Engineer: The target is a bacterial MobA-like NTP transferase domain-containing protein: MTLAGIVLAAGRSARMGSPKALLDFRGLPFAVRILEALEALEVKTRVVVLGPDAPRILPAIAGHDCIIVENPEPETGPIASLRGALRALQPLQPGAALVWPVDLPHVRVTTVERVLEAHRRTGGKAVVPMFGERRGHPVIWGSALFSELLESPEATRAGARSVLHKHEKELVTVAVDDPAVIDEVNTPEDYERLVREWNRDIY

The starting nanobody, numbered sequentially along its chain, is: QLQLVESGGGLVQAGGSLRLSCTASGSSKAAGWFRQGPGKEREFVASIEVADGNTYYVDSVKGRFTISRDNAKNTLYLQMNSLKSEDTAVYYCAAFTPEGVIFNAHWGKGTRVTVSS

The two are predicted to dock like this:
Amino acid sequence: MTLAGIVLAAGRSARMGSPKALLDFRGLPFAVRILEALEALEVKTRVVVLGPDAPRILPAIAGHDCIIVENPEPETGPIASLRGALRALQPLQPGAALVWPVDLPHVRVTTVERVLEAHRRTGGKAVVPMFGERRGHPVIWGSALFSELLESPEATRAGARSVLHKHEKELVTVAVDDPAVIDEVNTPEDYERLVREWNRDIY
Amino acid sequence: QLQLVESGGGLVQAGGSLRLSCTASGSSKAAGWFRQGPGKEREFVASIEVADGNTYYVDSVKGRFTISRDNAKNTLYLQMNSLKSEDTAVYYCAAFTPEGVIFNAHWGKGTRVTVSS
């Protein structure tokens, strides 16, 4: 069973001066950092979901072998982006999908490796990293949940976490010591903190 | 199938100039130039958004290279000035076209640029 990687990068970042996908982290754009991490983890099927900034972002990621999917209306929430990716993956019939939001470029490769290992060991319907009591990203969704993600009215209203909540008894959690799994970069202040706190070589 | 044909590469001395061209068989949403030096991975050089003409460059070429496009001819250009030996590479053009909601990348075969000191 193959596992696909999904990078969610459709959001607008106008207040940042450029799309988040193109912000620099230690010499590479956020999206490229995540794609390189997926390549290192041997996740060979990769999807990047882009929004209205796609013409600007496309060339920066074009050197990476991936399927590029457009979500022209990212304001409807990340569920629409996830659904676009899952539809594009249907011909490939992946057994699972690892979903990685672009605003978490600093999640360590070793952390993601632990999430992947837990999926391989358990075959769970969903695998979620935990930092303390908090659920983070990237999340692995098993293919048993794909139709619910695609079609659930609750997911349309409340996002993918509603599916996670409905299946809480079957959820596999992985305790990690990586705060990056919950540390979303959404504002200029968040970006300044990223540069200040992750400028040290902790990978 | 969108076809891309590069031309204009050659041997040039450091400090010199070259102009690369890429003729496309059809239109696209974005286009750009990439390069691959000996023993290196292909890297982004410059891009242009077709609709609004916005351009972007890797830092190492800013102020020296200029990307432009002739929409009537479906031709992409890269004017390379103040060339350095580290600019030696095979230069590829790329164009990005939608098929439904999926973007496809199309690549030329490349044109060699050699910058001698």
């Amino acid at each position: 069973m193959t596992l696909a990687g999904i990078v969610l990068a459709a959001g607008r970042s106008a207040r940042m001066g450029s799309p988040k996908a193109l912000l620099d982290f230690r010499g590479l754009p956020f999206a490229v950092r995540i794609l390189e991490a997926l390549e290192a983890l041997e996740v060979k099927t990769r999807v990047v979901v882009l929004g209205p900034d796609a013409p600007r972002i496309l060339p920066a990621i074009a050197g990476h072998d991936c399927i590029i999917v457009e979500n022209p209306e990212p304001e409807t929430g990340p569920i629409a982006s996830l659904r676009g990716a899952l539809r594009a993956l249907q011909p490939l019939q992946p057994g699972a999908a690892l979903v990685w939001p672009v605003d978490l470029p600093h999640v360590r490769v070793t952390t993601v490796e632990r999430v992947l290992e837990a999926h391989r060991r358990t075959g769970g319907k969903a695998v979620v990293p935990m930092f303390g009591e908090r659920r983070g990203h990237p999340v692995i969704w098993g293919s048993a949940l794909f139709s619910e993600l695609l079609e659930s009215p609750e997911a349309t209203r409340a996002g993918a976490r509603s599916v996670l909540h409905k299946h809480e008894k079957e959820l596999v959690t992985v305790a990690v010591d990586d705060p990056a799994v919950i540390d979303e970069v959404n504002t200029p202040e968040d970006y300044e903190r990223l540069v200040r706190e992750w400028n040290r070589d902790i990978y | 199938q969108l076809q891309l044909v590069e031309s204009g590469g050659g041997l040039v001395q450091a400090g010199g100039s070259l102009r690369l061209s890429c003729t496309a068989s059809g239109s696209s949403k974005a286009a750009g130039w990439f390069r691959q030096g000996p023993g290196k991975e292909r890297e982004f050089v410059a891009s242009i958004e077709v609709a609004d003409g916005n351009t972007y460059y890797v830092d190492s070429v800013k102020g020296r290279f200029t990307i432009s496009r002739d929409n009537a001819k479906n031709t992409l250009y890269l004017q390379m000035n103040s060339l350095k030996s580290e600019d030696t590479a095979v230069y590829y053009c790329a164009a990005f076209t939608p098929e439904g909601v999926i973007f496809n990348a199309h690549w030329g075969k490349g044109t060699r640029v050699t910058v001698s000191s």

Analyst: All structures and binding effects here are computed rather than measured, so read each outcome as a prediction.

Engineer: The first step is F103Y. The binder's F103 touches target A54, L58, I68 and E70, with a backbone hydrogen bond to I68. What happens?

Analyst: Predicted affinity is higher, and this becomes the current lead. Tyrosine keeps the ring and the same contacts, so they don't explain the gain.

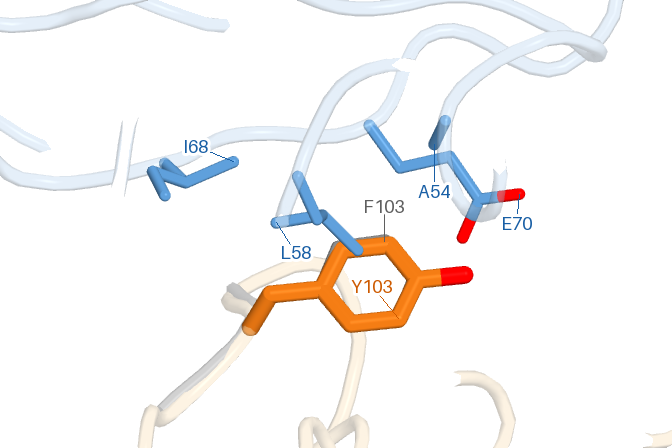
F103Y beside target A54, L58, I68 and E70, with the old side chain gray, the new one orange and target residues blue. These views use one predicted model apiece and draw its polar contacts as dashes; only those that persist from model to model count as bonds in the text.

Engineer: What about E49V? That glutamate lies against target P55 and R56.

Analyst: It ranks far better and is carried forward. Valine touches the same residues, while binder K29 reaches target P55 and binder N54 hydrogen-bonds to target R56. Binder Y56 and W107 lose contacts. A compact nonpolar group probably suits the proline ring and the arginine's hydrocarbon stem.

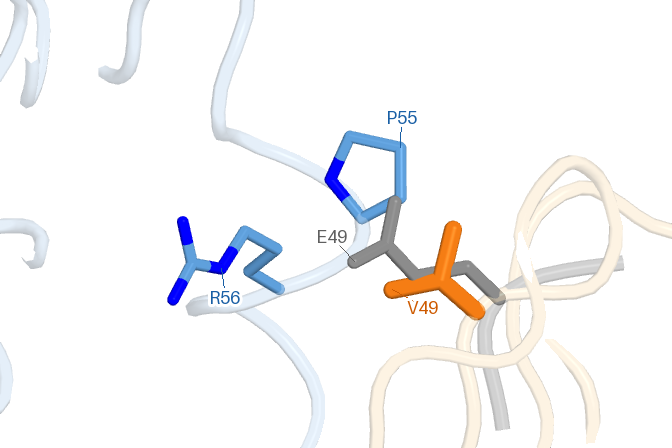
E49V beside target P55 and R56.

Engineer: And V49Q, replacing that valine against target P55 and R56?

Analyst: Predicted affinity is much lower, so valine stays. Glutamine keeps both neighbors and hydrogen-bonds to the R56 backbone, but binder N54 loses its hold on that arginine. As with glutamate, partly burying a longer polar side chain may be costly.

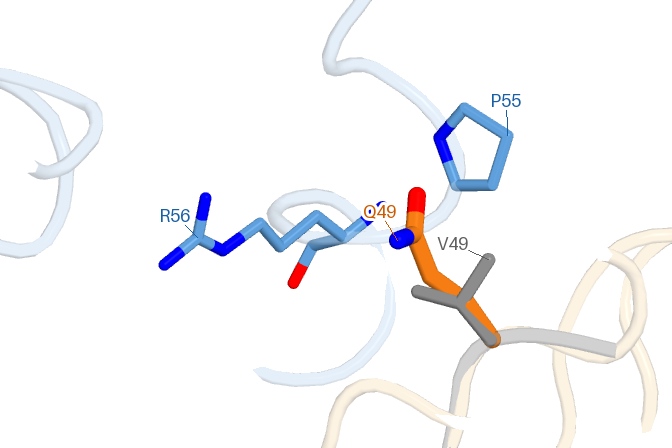
V49Q beside target P55 and R56.

Engineer: Binder S47 touches target P59. How does S47R fare?

Analyst: It ranks far worse and is dropped. Arginine contacts target P59 and R56 and bonds to the latter's backbone, while binder N54 loses its hydrogen bond. Positive charge now sits close to R56, so repulsion is a likely cause.

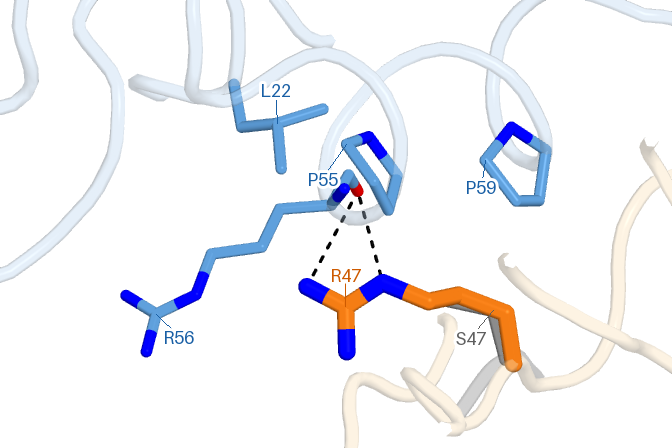
S47R among target L22, P55, R56 and P59.

Engineer: Next is Y103L. In the current lead, the tyrosine meets target A54, L58 and I68, and also hydrogen-bonds to E70.

Analyst: Predicted affinity is far lower, and tyrosine remains. Leucine preserves the backbone bond to I68 but loses the A54 contact and the bond to E70. Binder K29 gains a salt bridge to E70, which apparently cannot make up for a broad aromatic ring.

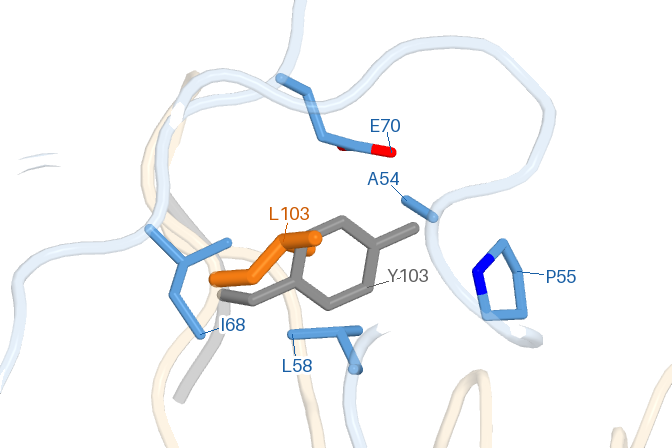
Y103L among target A54, P55, L58, I68 and E70.

Engineer: Binder F96 rests against target L58, P59 and A62. What does F96Y do?

Analyst: This variant ranks far worse and is set aside. Its placement on the target is too uncertain to read contacts from, so the cause is unclear.

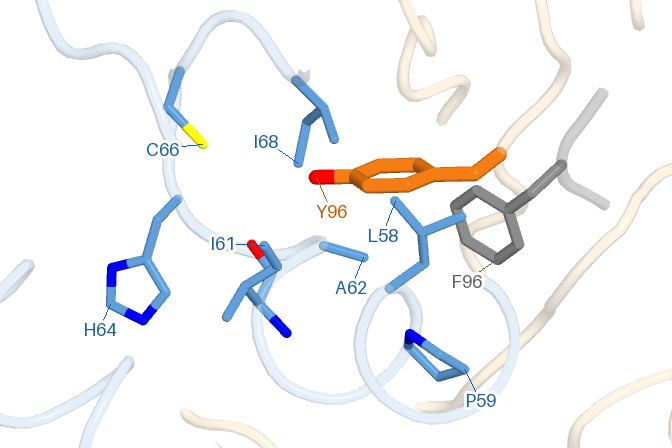
F96Y with target L58, P59, I61, A62, H64, C66 and I68.

Engineer: What about V101F? The valine's backbone hydrogen-bonds to that of target E70.

Analyst: The ranking is essentially unchanged, so the current lead keeps valine. Phenylalanine retains the bond and reaches target P72, while binder K29 leaves target P55. The backbone may matter more than the side chain here.

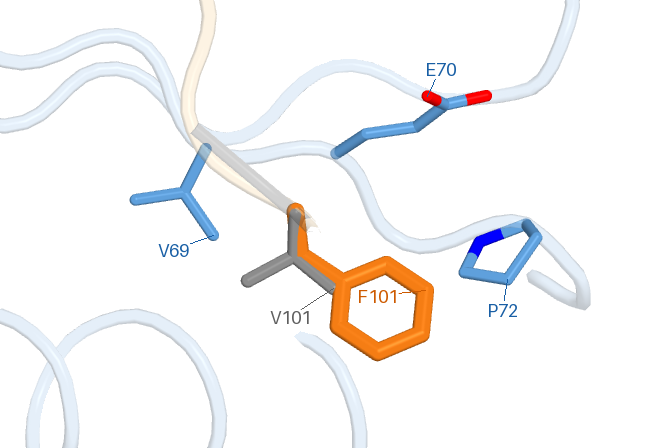
V101F beside target V69, E70 and P72.

Engineer: Binder P98 has no consistent contact with the target. What comes of P98L?

Analyst: Predicted affinity is higher, and the mutation joins the current lead. Leucine lies against target E70. Binder Y56 regains target R56 and binder W107 regains target A62, though binder F44 and N54 lose contacts. The added surface may help, as may freeing the loop from proline's constraint.

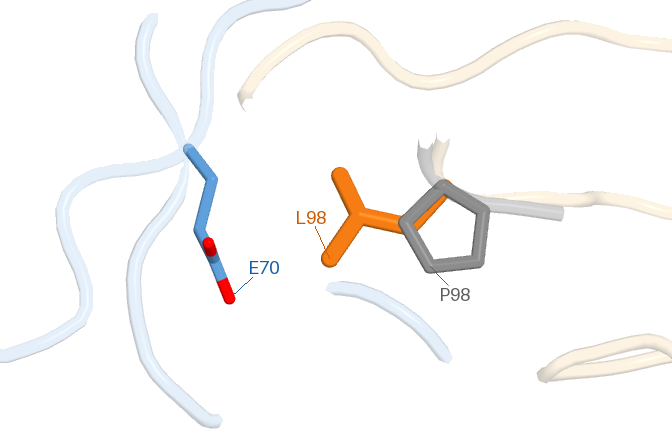
P98L beside target E70.

Engineer: How about F96M, replacing the ring that touches target L58, P59 and A62?

Analyst: It ranks worse and isn't kept. Methionine reaches L58 and P59, but both it and binder F34 lose A62. A flexible chain probably fills this space less well than a flat ring.

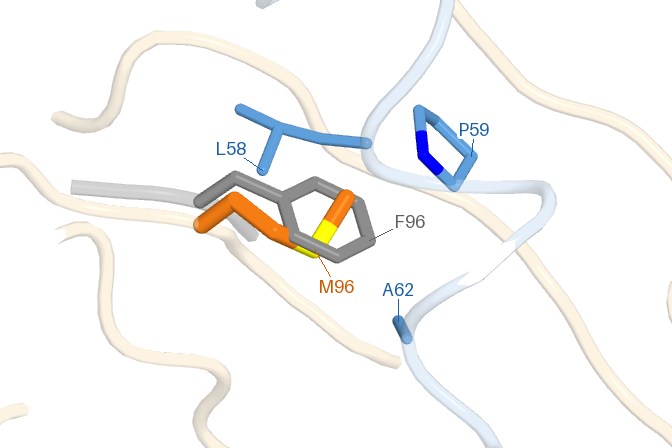
F96M beside target L58, P59 and A62.

Engineer: And F96I, at that same patch of target L58, P59 and A62?

Analyst: Predicted affinity is much lower, so phenylalanine stays. Isoleucine touches only L58, and binder F34 again loses A62, despite new contacts elsewhere. The shorter, branched side chain seems unable to span the patch.

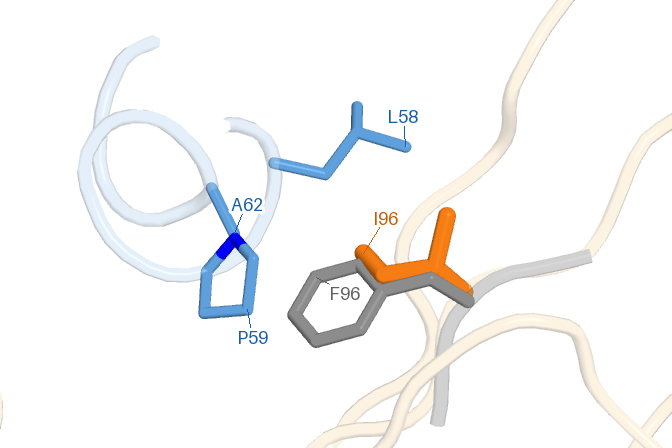
F96I beside target L58, P59 and A62.

Engineer: With L98 now in the binder, what does Y103L do? The tyrosine still meets target A54, L58, I68 and E70.

Analyst: Again it ranks far worse and is dropped. Leucine touches just L58 and I68, and the backbone bonds from binder positions 101 and 103 disappear. Binder D59 also comes near the like-charged target D24. The ring may help seat the loop along the target's strand.

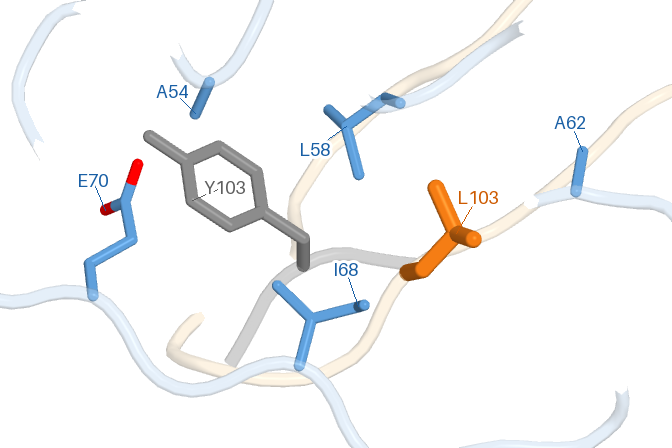
Y103L among target A54, L58, A62, I68 and E70.

Engineer: What about Y103W, starting from those same tyrosine contacts?

Analyst: Predicted affinity is about level, and tyrosine is retained. Tryptophan preserves the contacts, adds target P55 and hydrogen-bonds to target E70. The site appears to accept a larger aromatic group without rewarding it.

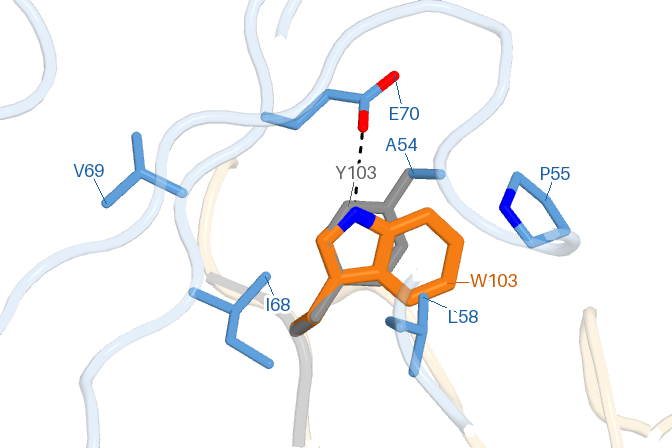
Y103W among target A54, P55, L58, I68, V69 and E70.

Engineer: The next step is F96Y on the current lead, which carries L98. The phenylalanine touches target L58, P59 and A62.

Analyst: This time it ranks about the same, and phenylalanine stays. Tyrosine contacts L58 and P59 but not A62. Only P98L separates this from the earlier F96Y variant, so tolerance of the hydroxyl may depend on the neighboring loop, though that earlier structure is uncertain.

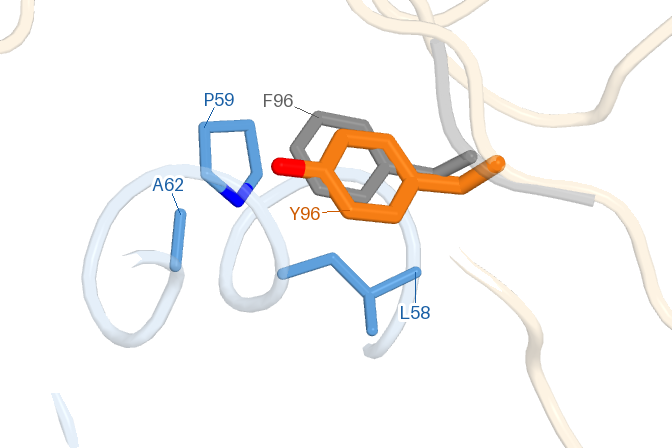
F96Y beside target L58, P59 and A62.

Engineer: Binder A30 sits against target P55. What does A30S change?

Analyst: Predicted affinity holds roughly steady, so alanine remains. Serine keeps the contact and hydrogen-bonds to the P55 backbone. That bond may only repay the cost of taking the hydroxyl out of water.

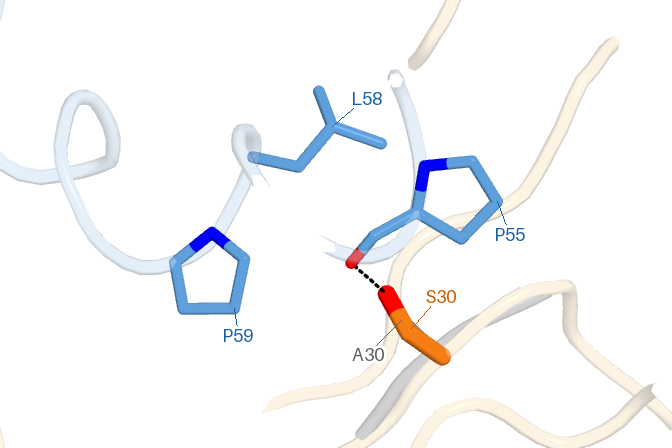
A30S beside target P55, L58 and P59.

Engineer: And L98H, where the leucine leans on target E70?

Analyst: The variant ranks worse, leaving leucine in place. Histidine hydrogen-bonds to E70, and binder N54 replaces binder Y56 against target R56. Leucine's nonpolar contact seems to be worth more here than a polar bond.

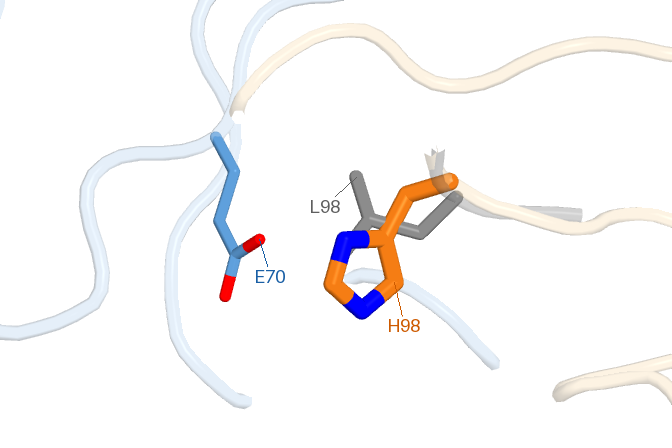
L98H beside target E70.

Engineer: What about A30Y, replacing the alanine against target P55?

Analyst: Predicted affinity is far lower, and alanine is kept. Tyrosine reaches target A54, P55 and L58, but binder S47 and F96 lose target P59, and binder V49 loses target R56. Since serine is tolerated, the ring's bulk probably shifts the binder out of position.

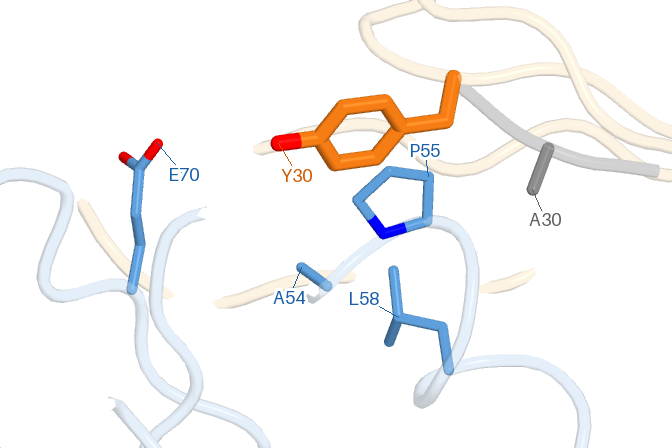
A30Y among target A54, P55, L58 and E70.

Engineer: Which design ranks best overall?

Analyst: The one carrying E49V, P98L and F103Y. It ranks far better than the start, and its interface is predicted with confidence. Its sequence is: QLQLVESGGGLVQAGGSLRLSCTASGSSKAAGWFRQGPGKEREFVASIVVADGNTYYVDSVKGRFTISRDNAKNTLYLQMNSLKSEDTAVYYCAAFTLEGVIYNAHWGKGTRVTVSS

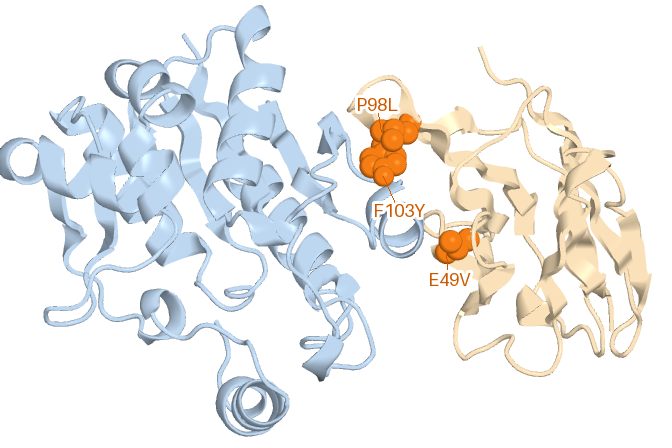
The whole final complex, with the target pale blue, the binder pale orange and the side chains from E49V, P98L and F103Y as orange spheres.

Engineer: What does this target want from a binder?

Analyst: The predictions favor mostly nonpolar cover for the target's helical residues from A54 to A62. That means a small side chain at binder position 30, valine at 49 and phenylalanine at 96, supported by binder F34, F44, S47, Y56 and W107. Along the target's strand, they favor backbone bonds from binder positions 101 and 103 to target E70 and I68, with tyrosine or tryptophan at 103 and leucine at 98.

They disfavor a bulky ring at 30, arginine at 47 near target R56, glutamate or glutamine at 49, proline or histidine at 98, and nonaromatic replacements at 96 or 103. An extra hydrogen bond alone is no assurance of higher predicted affinity, and fitting the shape of the surface appears to count for more.